Designing a nanobody against an XRE family transcriptional regulator

The starting design is a nanobody (VHH) modelled against an XRE family transcriptional regulator, on a largely helical surface. All structures and binding effects here are computed, and none is a laboratory measurement.

Target: MSNRLVTLRNERGFSQARLAELAGVDRKTINRIENGHFSPSLDTLTRLSVVLKCRLSDLVESRRARK

Starting nanobody, numbered sequentially along the chain: QVQLVESGGGLVQAGGSLRLSCAASRSTAIVLGLGWYRQAPGKQRELVADITKKLSTNYADSVKGRFTIARDNAKNTAYLQMNSLKPEDTAVYYCNAIFRGRYYFDLWGQGTQVTVSS

Structure prediction before any mutation:
Amino acid sequence: MSNRLVTLRNERGFSQARLAELAGVDRKTINRIENGHFSPSLDTLTRLSVVLKCRLSDLVESRRARK
Amino acid sequence: QVQLVESGGGLVQAGGSLRLSCAASRSTAIVLGLGWYRQAPGKQRELVADITKKLSTNYADSVKGRFTIARDNAKNTAYLQMNSLKPEDTAVYYCNAIFRGRYYFDLWGQGTQVTVSS
């Protein structure tokens, strides 16, 4: 989650503050997610995916042990 | 049905200017963000500029100082003034609007070609 969010946000050219503004969330929430201190709700993930122009699955870490 | 109406674009010599516009017609949802992405052949679509309902602007580093985005909230229309154009600005420019209604969603325009000749 956190590495994917940082990577996508930087690729899209958004600061934490800008991403938060467009997604309608607190900037502290973005910071906590990126630092690995918070697991966002499905609603928050959906908002982030719309702003970042990505699939929801691109943000979510997989716990599956397959290759 | 909400639609994005794009205008502007075309062919211009390096150093020239173009102005793009994008209107979110028939929208009843709050339009949180309006902006442009661009895609050159063989490259990923990249953010160029966006502007929020509060008129806060955001620019890609490659266009800062050359491009200016503005927004008319009464018309739900954004304008991108592109000055000092360079051949590397050549791309299809796509308007994108982010809506807050019952759910978050976005829409893309059809795209307009901008070609900058040297």

The binder's CDR2 gathers around target Arg18 and Glu21, while CDR3 lies against target Ala23, Arg47, Val50, Val51 and Lys53. From the framework, Leu47 rests on target Phe14, and Tyr37 and Trp108 flank target Lys53. All substitutions are in the binder, each mutant being built on the best design so far.

1. The first mutant combines p.Ser56Trp, p.Tyr104His and p.Asp106Ile. Ser56 hydrogen-bonds to target Arg18, Tyr104 to the target's Ala23 backbone, and Asp106 forms a salt bridge with target Lys53. The mutant is predicted to fall far short of the starting design. It has no reliable pose, perhaps because both ends of the interface are disturbed.

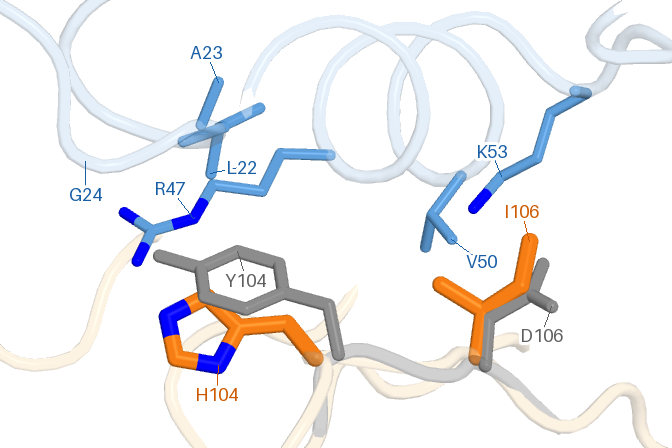
Substitutions p.Tyr104His and p.Asp106Ile overlaid on the earlier pose near target Ala23 and Lys53, with old side chains gray, new ones orange and target residues blue. Dashes in these pictures mark polar contacts in a single prediction; the text follows the consensus of the predictions, so the two can differ.

2. Substitution p.Tyr104Leu alone replaces that tyrosine, which also leans on target Ala23 and Arg47. The complex shows improved predicted binding, and Leu104 is carried forward. Leucine gives up the hydrogen bond but keeps the packing and adds target Val50, suggesting that nonpolar contact can compensate here.

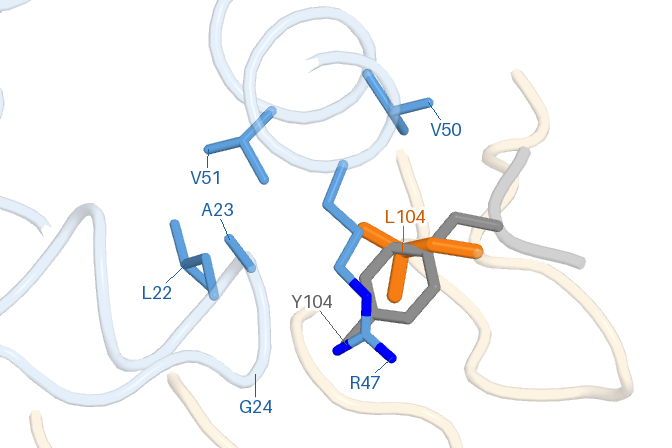
Substitution p.Tyr104Leu beside target Ala23, Arg47 and Val50.

3. Next come p.Asp50Gly, p.Lys54Ala and p.Leu104Ile. Asp50 pairs with target Arg18, Lys54 grazes target Glu21, and Leu104 covers target Ala23, Arg47 and Val50. The result is a far looser predicted binder than the best design so far, with no dependable placement. The missing carboxylate is a plausible cause, though it is not isolated.

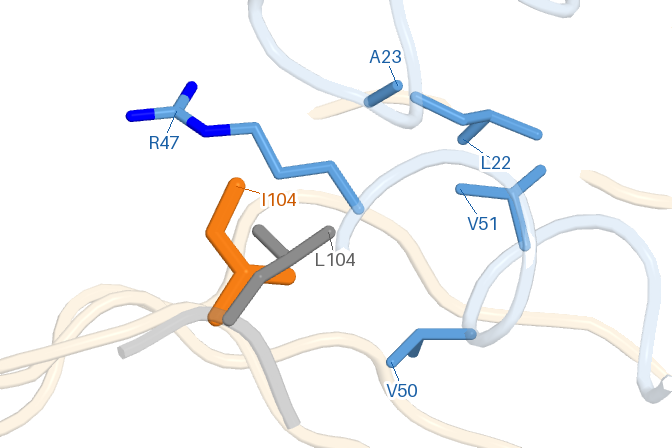
Substitution p.Leu104Ile overlaid on the earlier pose near target Ala23, Arg47 and Val50.

4. This mutant carries p.Thr52Tyr, p.Thr57Asp and p.Ile98Glu. Thr52 hydrogen-bonds to target Glu21, Thr57 makes a backbone hydrogen bond with target Arg18, and Ile98 sits against target Leu22 and Val51. It greatly underperforms the best design so far in the prediction, and its position is uncertain. Tyrosine may crowd its site, and glutamate would bring charge onto a hydrophobic patch.

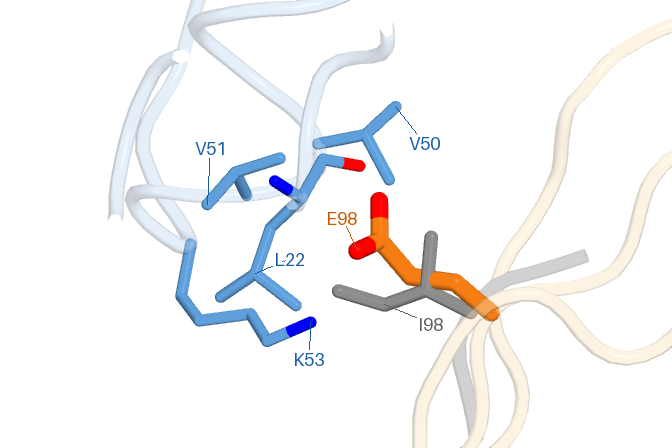
Substitution p.Ile98Glu overlaid on the earlier pose near target Leu22 and Val51.

5. Substitution p.Asp106Glu lengthens the acid that touches target Val50 and pairs with target Lys53. Computed binding is impaired, and the pose becomes unreliable. Since the charge is unchanged, the extra methylene may fit poorly with these particular neighbours.

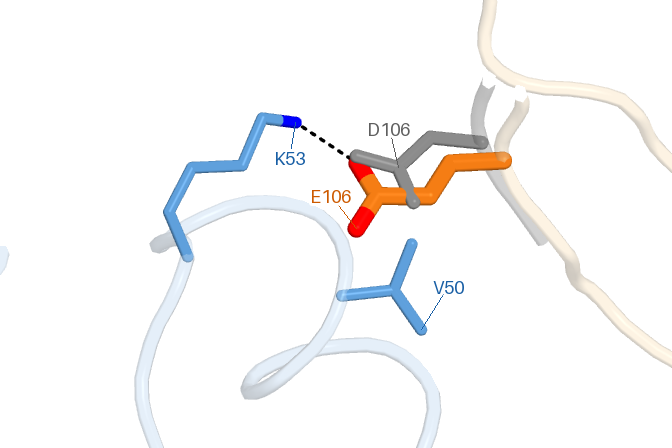
Substitution p.Asp106Glu beside target Val50 and Lys53.

6. Substitution p.Asn58Leu changes a CDR2 residue that only brushes target Gly13, Phe14 and Arg18. The mutant is a tighter predicted binder and becomes the best design so far. Leu58 settles against target Phe14 and Arg18, whose ring and aliphatic stem probably suit a nonpolar partner. Binder Leu32 gains contact with target Leu22, and Lys54 a backbone hydrogen bond with target Glu21, while Leu47 and Thr52 lose their packing against target Phe14 and Arg18, respectively.

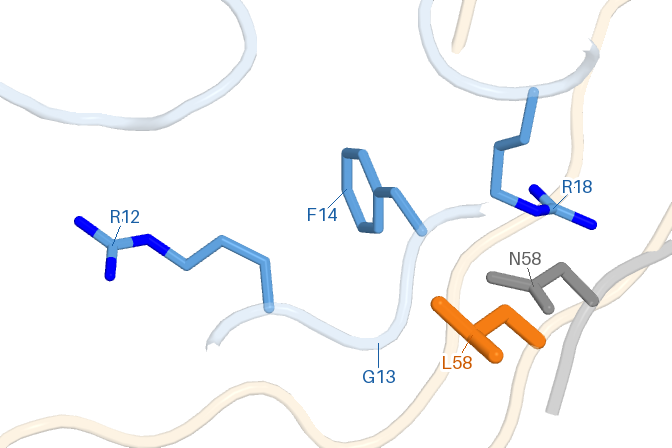
Substitution p.Asn58Leu beside target Gly13, Phe14 and Arg18.

7. Here p.Asp50Gln, p.Ser56Glu and p.Asn96Trp come together. Asp50 and Ser56 both hold target Arg18, and Asn96 hydrogen-bonds to target Lys53. The mutant is predicted to do far worse than the best design so far and finds no convincing pose. An acid at 56 apparently cannot stand in for the one at 50, although the bulky tryptophan could equally be responsible.

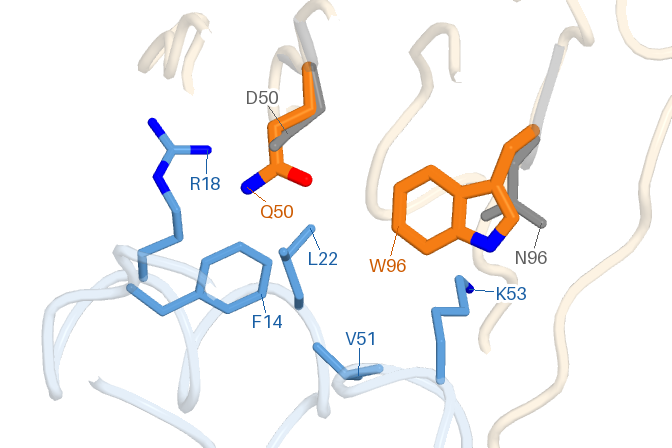
Substitutions p.Asp50Gln and p.Asn96Trp overlaid on the earlier pose near target Arg18 and Lys53.

8. Substitution p.Leu104Tyr restores the original residue where leucine meets target Ala23, Arg47 and Val50. Modelled binding is severely impaired, with no trustworthy placement. The starting design accommodates this tyrosine and differs only at 58, so the preference at 104 seems to depend on the rest of the interface.

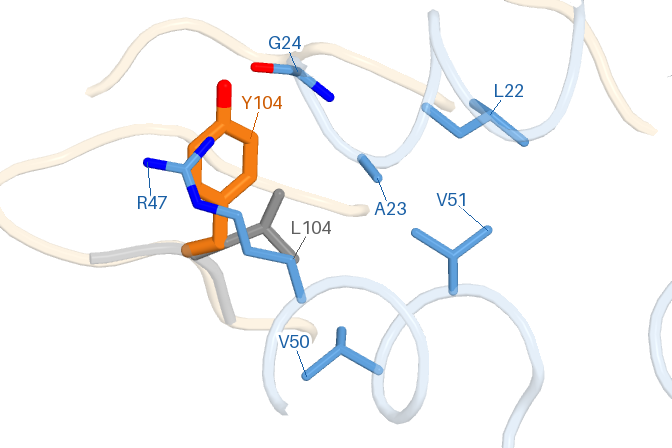
Substitution p.Leu104Tyr overlaid on the earlier pose near target Ala23, Arg47 and Val50.

9. The next substitutions are p.Gly33Asn, p.Thr52Pro and p.Leu58Pro. Gly33 in CDR1 skims target Leu22, Thr52 engages target Glu21 and Leu22, and Leu58 covers target Phe14 and Arg18. This is a much looser predicted binder, without a settled pose. The prolines may distort CDR2, besides removing the threonine's hydroxyl.

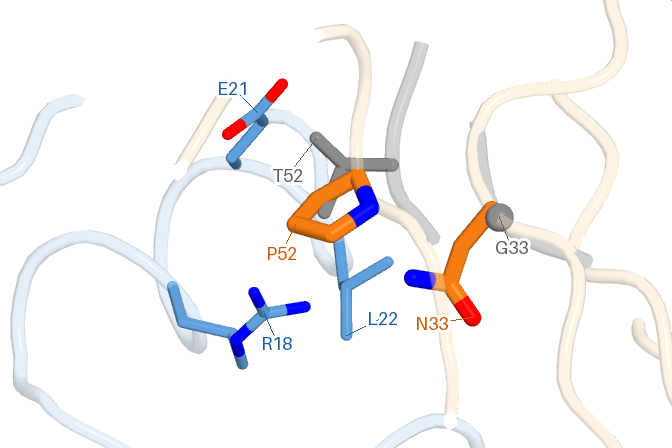
Substitutions p.Thr52Pro and p.Gly33Asn overlaid on the earlier pose near target Glu21 and Leu22.

10. Substitutions p.Ser56Pro, p.Leu104Glu and p.Asp106Asn alter the binder's contacts with target Arg18, the Ala23–Val50 patch and Lys53, respectively. The mutant is computed to trail the best design so far by a wide margin and cannot be placed reliably. Losing the serine's hydrogen bonding, burying a charge or neutralising the acid could each contribute.

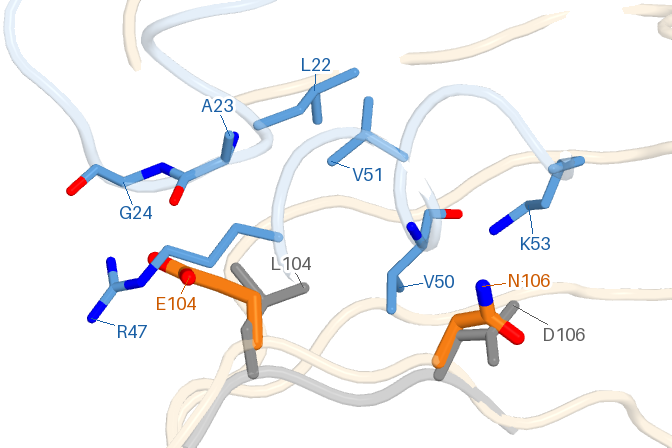
Substitutions p.Leu104Glu and p.Asp106Asn overlaid on the earlier pose near target Ala23, Val50 and Lys53.

11. This mutant combines p.Gly33Leu, p.Leu104Tyr and p.Asp106Glu. Gly33 scarcely reaches target Leu22, Leu104 lies on target Ala23, Arg47 and Val50, and Asp106 pairs with target Lys53. Predicted binding improves, and all three are carried forward. Leu33 packs against target Leu22, and Glu106 keeps the salt bridge. Tyr104 hydrogen-bonds to the target backbone at Leu22 and Ala23, extending leucine's footprint to Leu22 and Val51. Binder Ile98 gains target Val50, Thr52 regains packing against target Arg18, and Arg100 no longer sits near the like-charged target Arg47. Thr57 loses its hydrogen bond to target Arg18, and Trp108 its contact with target Lys53. Tyr104 and Glu106 each did worse alone, so the combination seems to matter. Leu33 may reseat the interface, but it is never tested by itself.

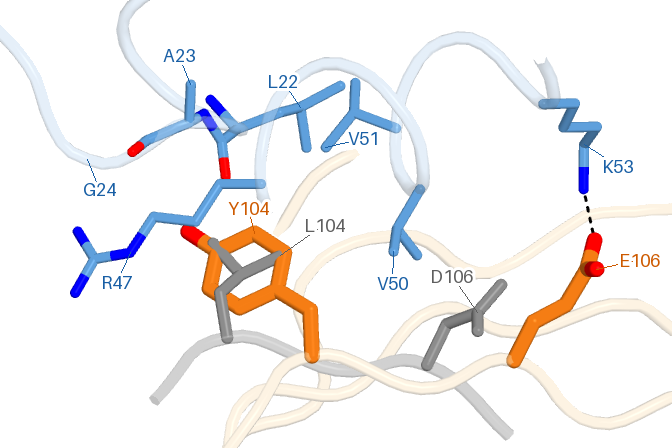
Substitutions p.Leu104Tyr and p.Asp106Glu beside target Leu22, Ala23, Val50 and Lys53.

12. Substitution p.Ile51Met affects a CDR2 residue in only glancing contact with target Arg18. The mutant is a far looser predicted binder, and its pose is uncertain. The contacts do not explain this; the isoleucine may support the loop from within.

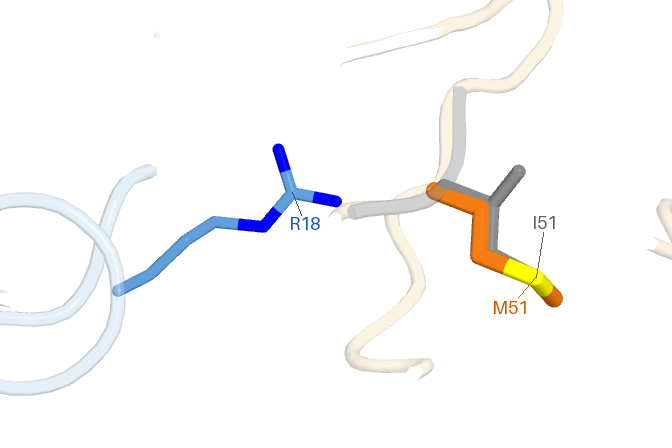
Substitution p.Ile51Met overlaid on the earlier pose near target Arg18.

13. Next are p.Lys54Ala, p.Ile98Gly and p.Tyr104Asp. Lys54 lies against target Glu21, Ile98 against target Val50 and Val51, and Tyr104 spans the patch from target Leu22 to Val51. The mutant greatly underperforms the best design so far in the model, with no reliable pose. Together these smaller residues probably strip away too much nonpolar surface.

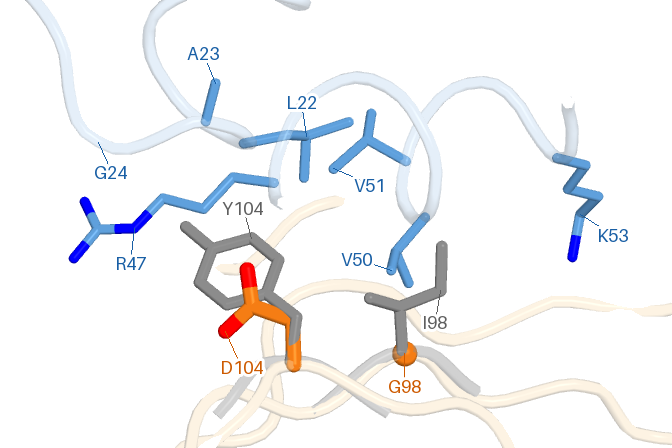
Substitutions p.Tyr104Asp and p.Ile98Gly overlaid on the earlier pose near target Leu22, Val50 and Val51.

14. This mutant carries p.Thr57Gln, p.Leu58Asp and p.Ile98Trp. Thr57 now just grazes target Arg18, Leu58 covers target Phe14 and Arg18, and Ile98 meets target Val50 and Val51. Predicted binding is badly impaired, and no clear placement emerges. Aspartate is a poor partner for a phenyl ring, and tryptophan may be too large at 98.

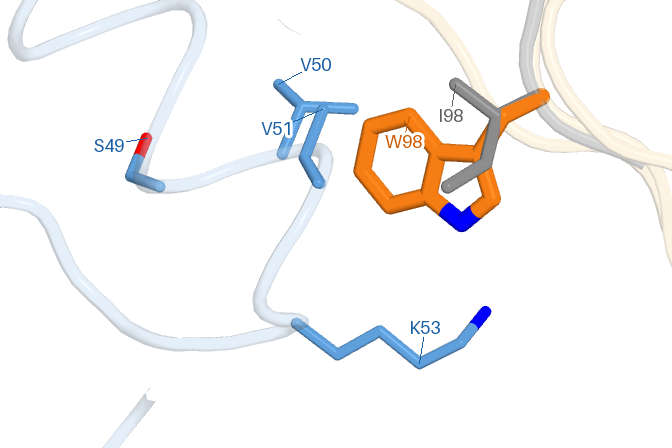
Substitution p.Ile98Trp overlaid on the earlier pose near target Val50 and Val51.

15. Substitution p.Thr28Gly removes a CDR1 side chain with no steady target contact. The mutant is predicted to bind about as tightly as the best design so far and is not kept. Glycine makes no lasting contact either, which likely explains the indifference.

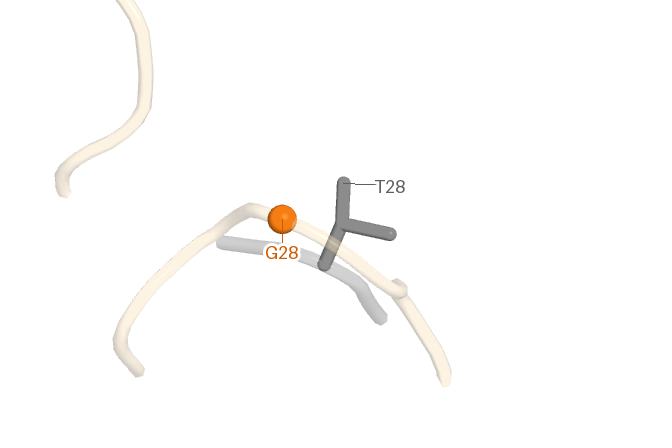
Substitution p.Thr28Gly, with no target residue close enough to draw.

16. Substitutions p.Thr52His, p.Lys53Arg and p.Ser56Trp all fall in CDR2. Thr52 touches target Arg18, Glu21 and Leu22, the binder's own Lys53 brushes target Glu21, and Ser56 hydrogen-bonds to target Arg18. The mutant is computed to do far worse than the best design so far and lacks a dependable pose. Rings may not fit where small hydroxyl-bearing residues sat.

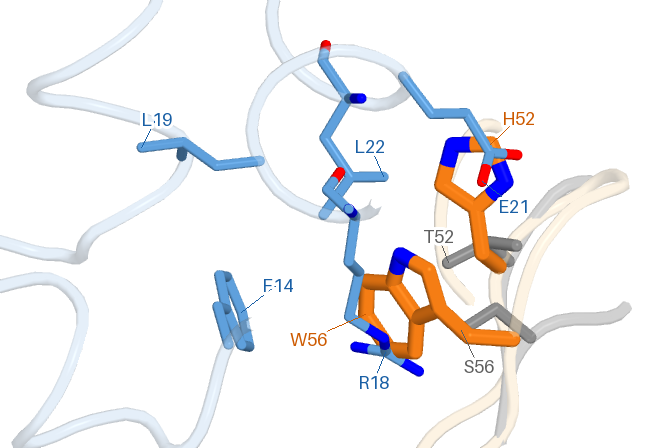
Substitutions p.Ser56Trp and p.Thr52His overlaid on the earlier pose near target Arg18 and Glu21.

17. Substitution p.Arg100Lys changes a CDR3 residue that has no persistent contact with the target. Predicted binding is essentially unchanged, and Arg100 stays. Lysine keeps the charge and likewise makes no steady contact, so probably little is disturbed.

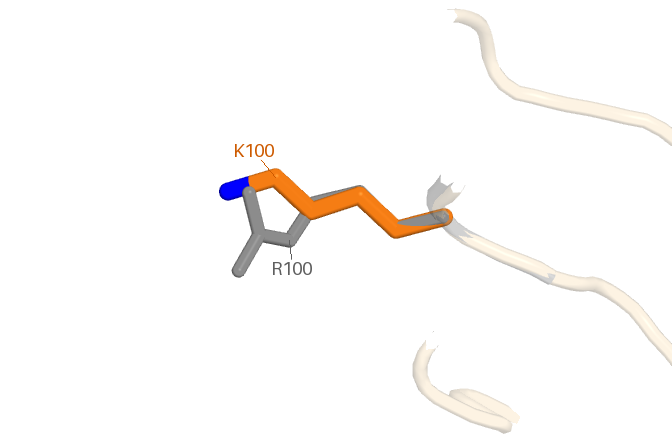
Substitution p.Arg100Lys, with no target residue close enough to draw.

18. Substitution p.Asp50Asn replaces the acid paired with target Arg18 by its amide. The result is a far looser predicted binder that cannot be positioned reliably. With shape nearly conserved, this points to the charge itself, in keeping with the mutants carrying glycine or glutamine here.

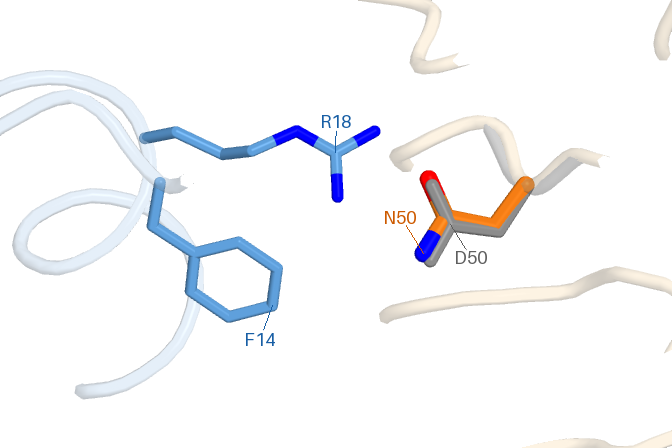
Substitution p.Asp50Asn overlaid on the earlier pose near target Phe14 and Arg18.

The best design overall is mutant 11, which has a confidently modelled interface and is predicted to bind far better than the start. It differs by p.Gly33Leu, p.Asn58Leu and p.Asp106Glu, with position 104 back at tyrosine.

Final nanobody: QVQLVESGGGLVQAGGSLRLSCAASRSTAIVLLLGWYRQAPGKQRELVADITKKLSTLYADSVKGRFTIARDNAKNTAYLQMNSLKPEDTAVYYCNAIFRGRYYFELWGQGTQVTVSS

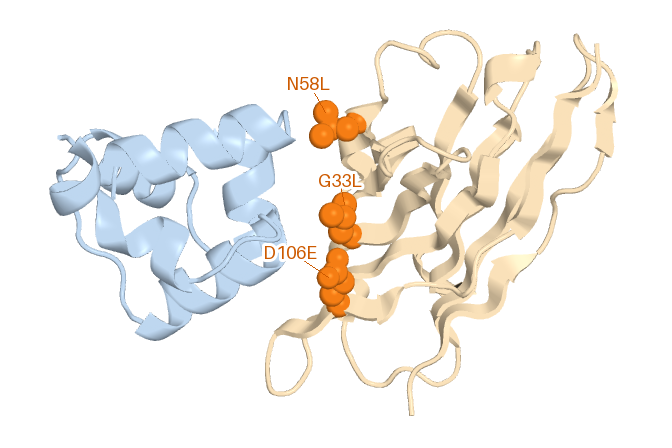
The final complex, with the target pale blue, the binder pale orange and side chains that differ from the start as orange spheres.

The predictions favor a binder that covers the target's nonpolar patch and meets the basic residue on each side with an acid. Target Arg18 wants Asp50, with small hydroxyl-bearing residues at binder 52 and 56 bonding to target Glu21 and Arg18. Target Lys53 is met by Asn96 and an acid at 106. Between them, target Leu22, Ala23, Val50 and Val51 suit Leu32, Leu33, Ile98 and a leucine or tyrosine at 104, while target Phe14 suits Leu58. Tyr104 and Glu106 are favored as a set with Leu33, so such choices are best judged together.

The predictions argue against neutralising Asp50 or replacing Ile51 with methionine. Less certainly, since the evidence comes from combined substitutions, they disfavor prolines or bulky rings in CDR2 and acids at 58, 98 or 104.